# Designing a minibinder against a Pedobacter response regulator

A proline sits in the middle of this binding site, where a loop runs into a strand, with lysine-rich helices and loops on either side. The target is a response regulator from Pedobacter glucosidilyticus, possibly a single domain of it.

Target sequence: MSKENISNAIWIVEDDPDDRLMLKEAFKEFNYIKPLVFFEDGEKIIEILKKKRHKPRPNLILLDLNMPKINGRQVLAFIKEHEKTKNIPVVIFTTSRSEQEKTDSLKMGASDFITKPYKFNEMLKIAGDLIKSYG

Starting binder, 63 residues: NEREEKTKEILLKNIKEILKEYLGVSEEAAKKIIKDLSKMSLSEVWYAFNDLYQEFIDKYLNQ

All structures here are computed, and every gain or loss in binding is a prediction that no experiment has checked. The binder's third helix lies across the site, while its first helix meets target Ile6 and Ile33. Each variant changes the incumbent, the best binder so far, and is compared with it.

## 1. Tyr53 to Ile, Gln54 to His

These changes leave predicted affinity greatly diminished, and the variant cannot be placed reliably. In the incumbent, Tyr53 lies against target Ile6, Ala9, Pro35 and Val37 and hydrogen-bonds to the Ile6 backbone, while Gln54 bonds to the target's Phe38 backbone. Isoleucine lacks both ring and hydroxyl, although either change could be responsible.

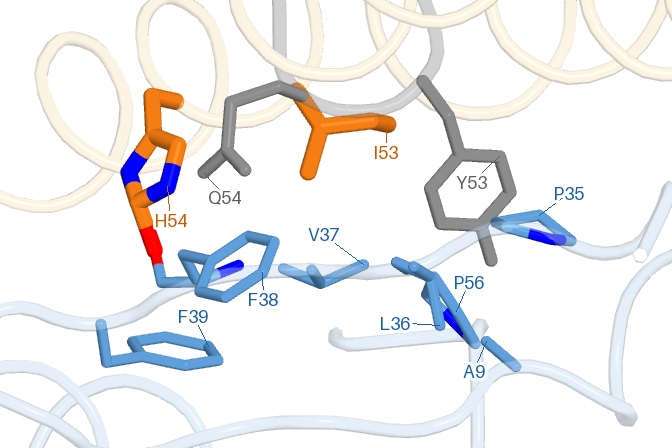
Tyr53 to Ile and Gln54 to His near target Pro35, Val37 and Phe38, with old side chains gray, new ones orange and target residues blue. Here and below, any dashes link polar atoms that lie close in one sampled model; the discussion ignores those that don't recur across predictions.

## 2. Asn50 to Gln, Phe56 to Tyr

Built from the starting design, this variant is predicted to be much the stronger binder. Asn50 hydrogen-bonds only to the backbone of target Leu36. The longer Gln50 also reaches the Lys34 backbone and rests against Pro35 and Leu36. Either ring at binder position 56 touches target Pro56. Glutamine's reach is the likelier explanation, though it is not tested alone. Both changes carry forward.

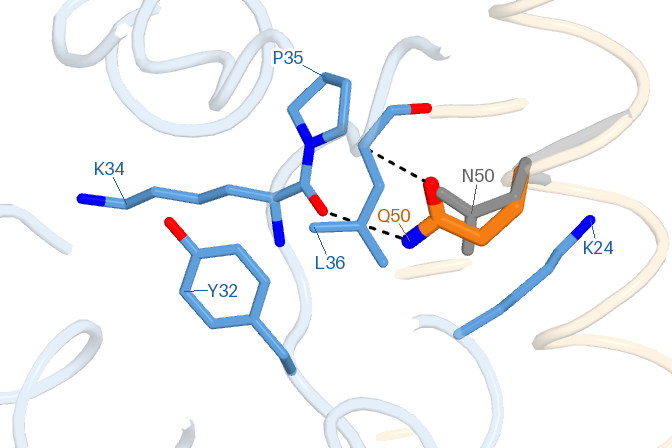
Asn50 to Gln beside target Lys34, Pro35 and Leu36.

## 3. Trp46 to Ser, Tyr47 to Asp, Phe49 to Tyr, Gln63 to Glu

Together these bring a large predicted regression, with no dependable model of the complex. Trp46 spans target Lys24, Phe27, Lys28, Asn31 and Leu36 and bonds to the Tyr32 backbone. Serine cannot cover that surface, making it the main suspect. The other changes also fall at contacts: Tyr47 with target Lys24 and Lys28, Phe49 with Ile33 through Pro35, and Gln63 with Lys51 and Arg53.

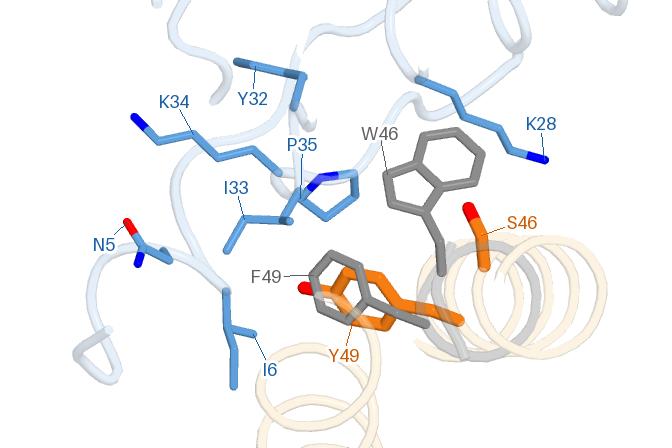
Trp46 to Ser and Phe49 to Tyr near target Lys28, Tyr32, Ile33 and Pro35.

## 4. Leu11 to Ala, Tyr56 to Leu

The prediction here is a far worse binder. Ala11 loses leucine's contact with target Ile33, and Leu56 leaves target Pro56, only grazing Ile6. Both changes shrink a side chain that covers a nonpolar target residue, and either could account for the loss.

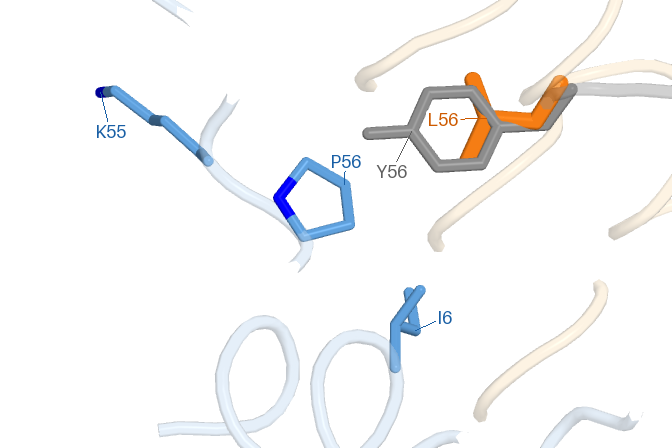
Tyr56 to Leu near target Ile6, Lys55 and Pro56.

## 5. Leu42 to Lys

This change appears detrimental to predicted binding. Lysine keeps leucine's contact with target Asn31 and adds a hydrogen bond, but binder Trp46 loses touch with that asparagine. The new bond may not repay this disturbance, or the cost of positive charge near the target's lysines.

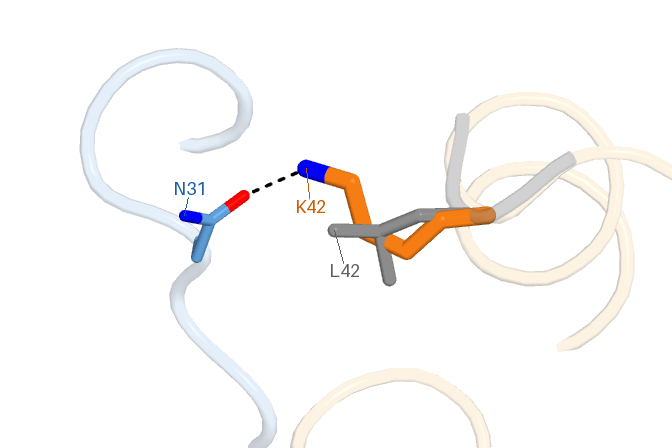
Leu42 to Lys beside target Asn31.

## 6. Leu11 to Lys, Phe49 to Lys, Asp51 to Glu, Tyr56 to Phe

The computed effect is strongly unfavorable, and the binding arrangement becomes uncertain. Leu11 and Phe49 both cover target Ile33, so lysines there would put charge against a nonpolar side chain. Glu51 lengthens the acid that pairs with target Lys24, while Phe56 restores the starting residue. The lysines are the most plausible cause.

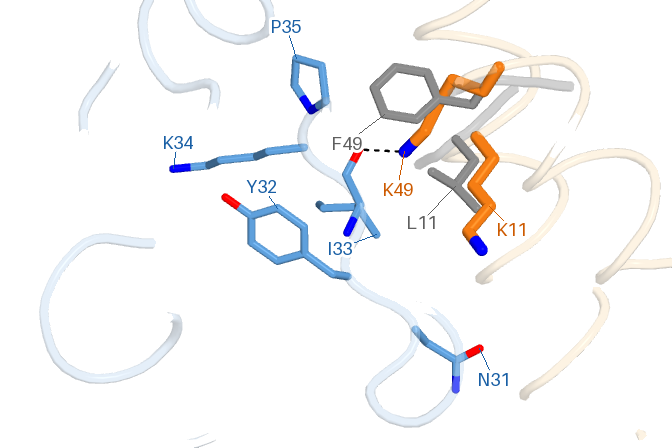
Phe49 to Lys and Leu11 to Lys around target Ile33, Lys34 and Pro35.

## 7. Glu17 to Asp, Phe49 to Leu, Gln50 to Asp, Tyr53 to His

Predicted affinity drops far below the incumbent's, and no trustworthy placement emerges. Every side chain gets smaller, including Glu17 beside target Lys3 and Ile6 and the three that surround target Pro35. Aspartate also cannot donate hydrogen bonds to backbone carbonyls as glutamine can. The individual costs cannot be separated.

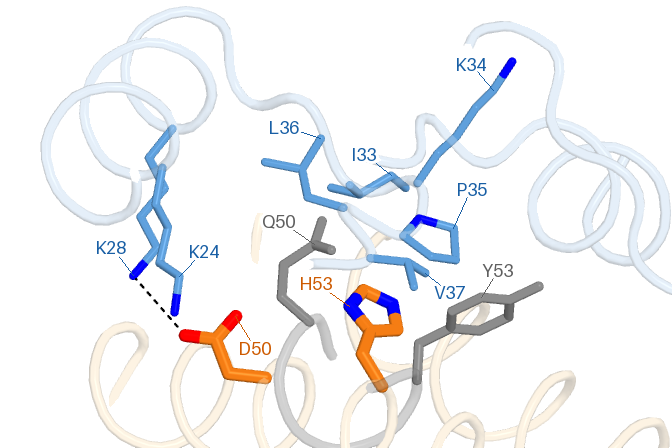
Tyr53 to His and Gln50 to Asp along target Lys34, Pro35, Leu36 and Val37.

## 8. Gln50 to Ile, Leu61 to Gln

This variant is modelled as a much weaker binder, without a well-defined position on the target. Isoleucine cannot make Gln50's backbone bonds, and Gln61 puts a polar group where leucine meets target Lys44, Glu47 and Ile48. Both swaps plausibly mismatch their surroundings.

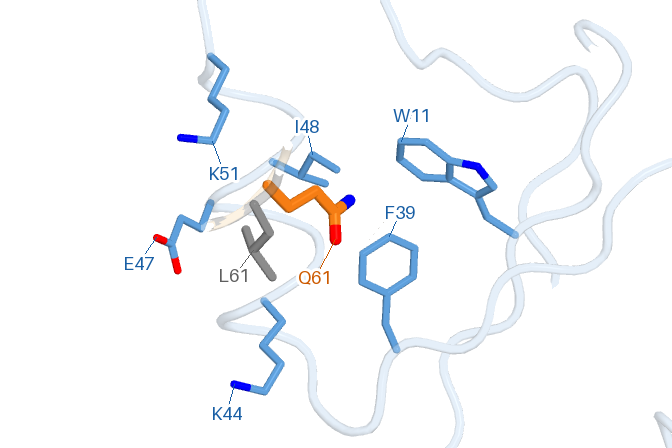
Leu61 to Gln, with the variant laid onto the earlier design's pose, near target Lys44, Glu47 and Ile48.

## 9. Glu17 to Trp, Tyr47 to Gln

The pair is a predicted step back from the incumbent. Trp17 reaches the same target residues as glutamate, Lys3 and Ile6, so its bulk finds no new partner. Gln47 only brushes target Lys24 and Lys28, where tyrosine lies against them. Losing that contact with nothing in exchange may explain the result.

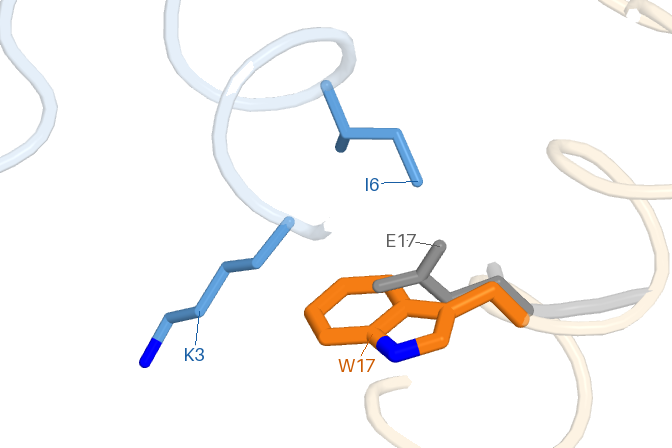
Glu17 to Trp beside target Lys3 and Ile6.

## 10. Lys13 to Glu

By prediction, this is probably a better binder. Lys13 has no lasting target contact and Glu13 merely skims target Ser2, but binder Asn14 gains hydrogen bonds to target Asn5 and the Ile33 backbone. The benefit may be indirect, with the reversed charge suiting a lysine-rich surface. This variant becomes the incumbent.

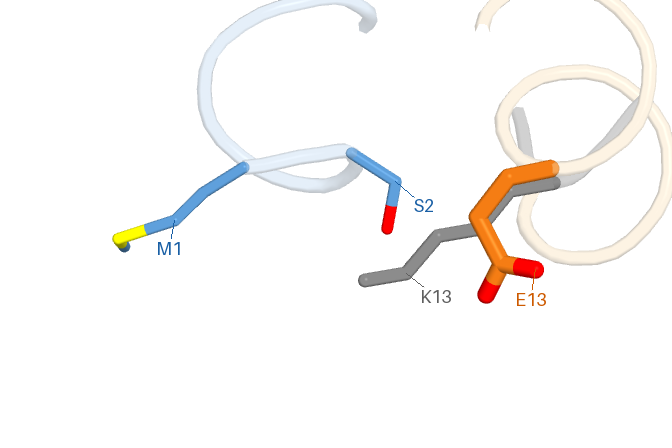
Lys13 to Glu near target Met1 and Ser2.

## 11. Glu17 to Val

This change appears inconsequential for predicted binding, and the incumbent stays. Valine keeps the contact with target Ile6 but gives up Lys3, while binder Asn14 loses target Asn5. Those peripheral contacts therefore seem dispensable, which cautions against crediting Asn5 for the previous gain.

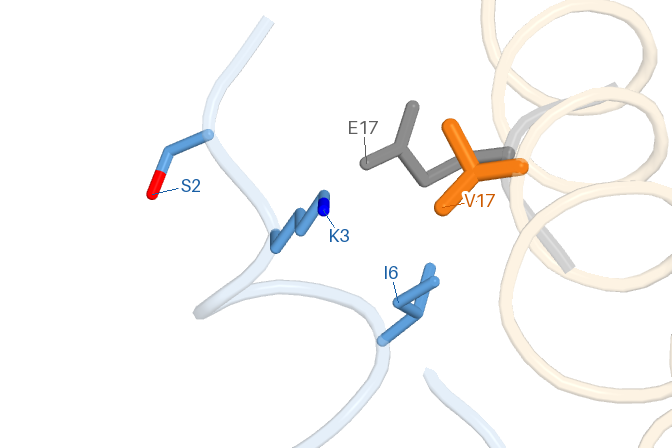
Glu17 to Val near target Ser2, Lys3 and Ile6.

## 12. Glu17 to Met, Ser43 to His

The predicted effect on binding is unfavorable. Met17 adds a contact with target Met1, and His43 presses against target Lys28, which serine hardly reaches. Farther away, binder Tyr60 loses its contact with target Lys55. The contacts give no clear explanation, but touching more of the target is evidently no guarantee.

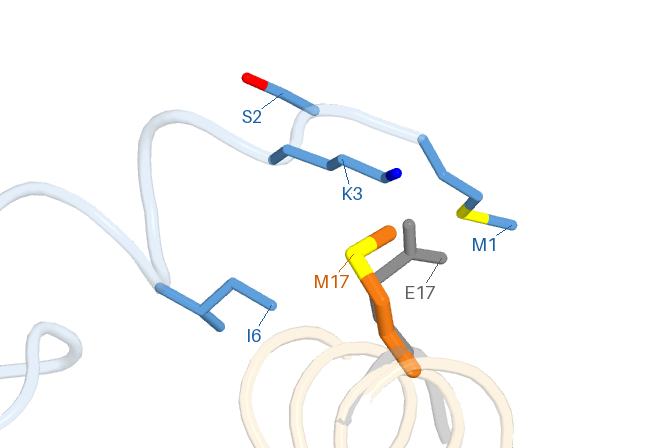
Glu17 to Met beside target Met1, Lys3 and Ile6.

## 13. Tyr47 to Phe, Asp51 to Leu, Gln54 to Glu, Tyr60 to Trp

Computed affinity is sharply diminished. Phe47 loses the hydrogen bond to target Glu25, Leu51 loses the salt bridge to target Lys24, and Glu54 lets go of target Val37 and the Phe38 backbone. Trp60 keeps tyrosine's neighbors, target Ile48, Lys51, Lys55 and Pro56. The lost polar interactions are the likelier cause.

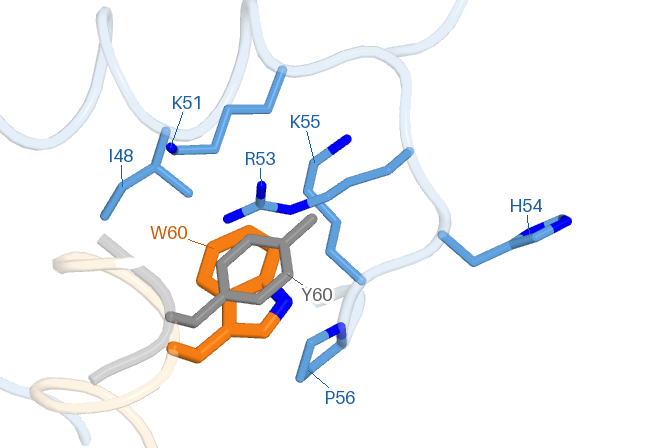
Tyr60 to Trp among target Ile48, Lys51, Lys55 and Pro56.

## 14. Thr7 to Ile, Trp46 to Phe

Against the incumbent, this variant is expected to be the weaker binder. Ile7 makes firmer contact with target Asn31 than threonine does. Phe46 stays against target Lys24, Phe27 and Lys28 but loses Asn31 and Leu36. Lacking the indole NH, it also gives up the bond to the Tyr32 backbone.

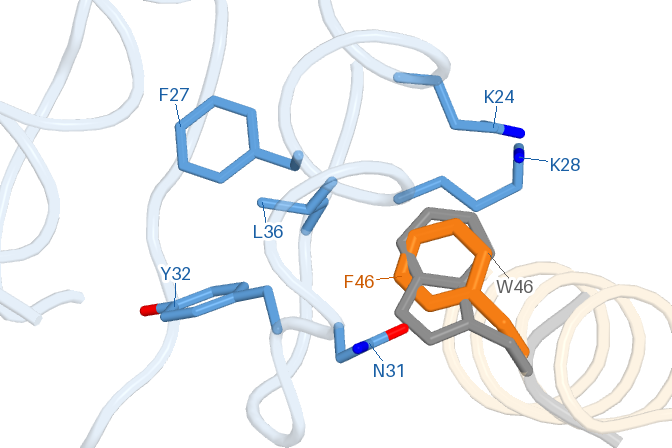
Trp46 to Phe among target Lys24, Phe27, Lys28 and Tyr32.

## 15. Gln50 to Met, Leu61 to Val

These changes mark a steep predicted regression. Methionine still touches target Pro35 and Leu36 but makes neither of glutamine's backbone bonds. The shorter Val61 keeps target Ile48 and loses Glu47. The result suggests that position 50 needs an amide as well as reach, although variants 8 and 15 both alter Leu61 too.

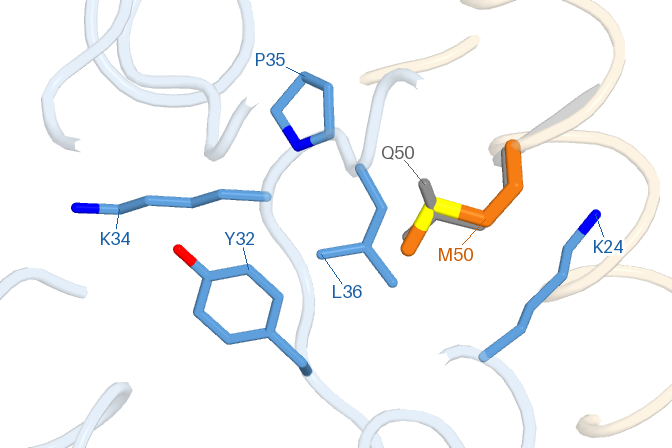
Gln50 to Met beside target Lys34, Pro35 and Leu36.

## 16. Trp46 to Phe

On its own, this change gives a predicted binder that is far worse. The smaller ring loses target Phe27, Asn31, Leu36 and the Tyr32 backbone bond, and binder Phe49 slips off target Ile33. The cost now traces to replacing tryptophan, probably through both size and hydrogen bonding. The milder loss in variant 14 hints that Ile7 partly compensates.

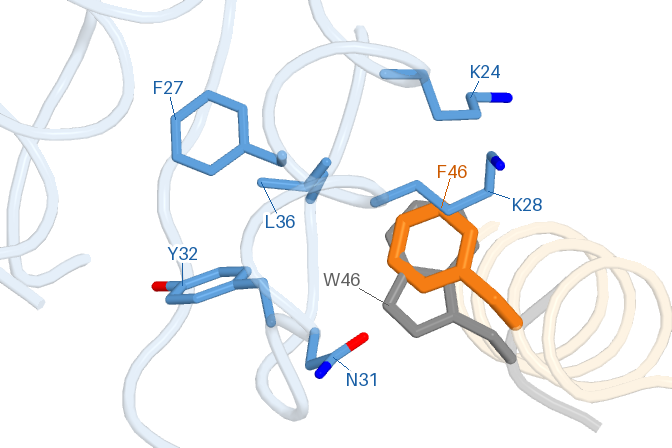
Trp46 to Phe near target Phe27, Asn31, Tyr32 and Leu36.

## 17. Thr7 to Val, Tyr22 to Leu, Leu37 to Ala, Tyr47 to Asp

This set appears beneficial to predicted binding. Val7 settles against target Asn31, Leu22 keeps tyrosine's contact with target Ile6, and position 37 stays off the interface. Asp47 trades tyrosine's contacts for a salt bridge to target Lys28, which binder Ser43 now also bonds to. No change can take sole credit, but aspartate is tolerated here, suggesting that variant 3 suffers mainly from its other changes. All four carry forward.

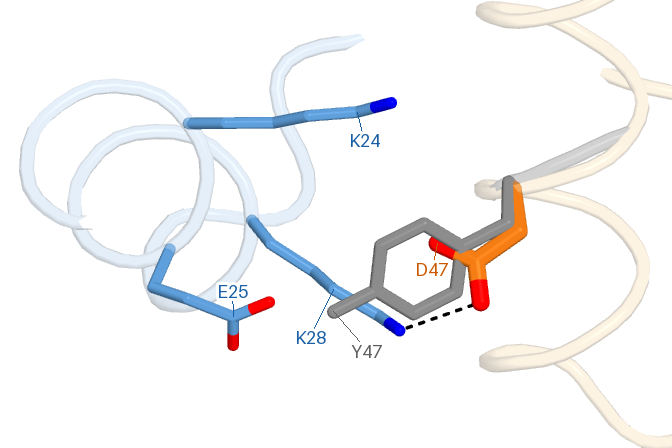
Tyr47 to Asp near target Lys24, Glu25 and Lys28.

## The resulting design

Variant 17, which includes the changes from variants 2 and 10, is the best overall. It is predicted to bind far better than the starting design, with a confidently modelled interface.

Final sequence: NEREEKVKEILLENIKEILKELLGVSEEAAKKIIKDASKMSLSEVWDAFQDLYQEYIDKYLNQ

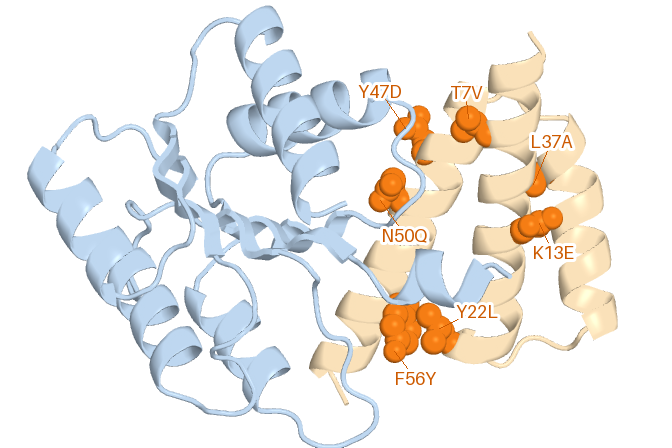
The whole final complex, with the target pale blue, the binder pale orange and side chains that differ from the start as orange spheres.

## What this target wants

The predictions favor an interface carried by the binder's third helix. The clearest requirement is Trp46, which covers the patch around target Phe27 and bonds to the backbone. Evidence from combined changes supports Phe49 and Tyr53 around target Pro35, and the long amides Gln50 and Gln54 along the target's exposed backbone. Leu11 covers target Ile33, and an aromatic residue at 56, Tyr60 and Leu61 suit the end near target Ile48 and Pro56.

The modelled complexes also favor acids on this lysine-rich surface: Asp51 for target Lys24, Asp47 for target Lys28, and Glu13 at the edge. Position 17 accepts valine as readily as glutamate. The predictions advise against shrinking the central aromatic residues, removing the amides that bond to backbone, and placing lysine near target Asn31 or Ile33.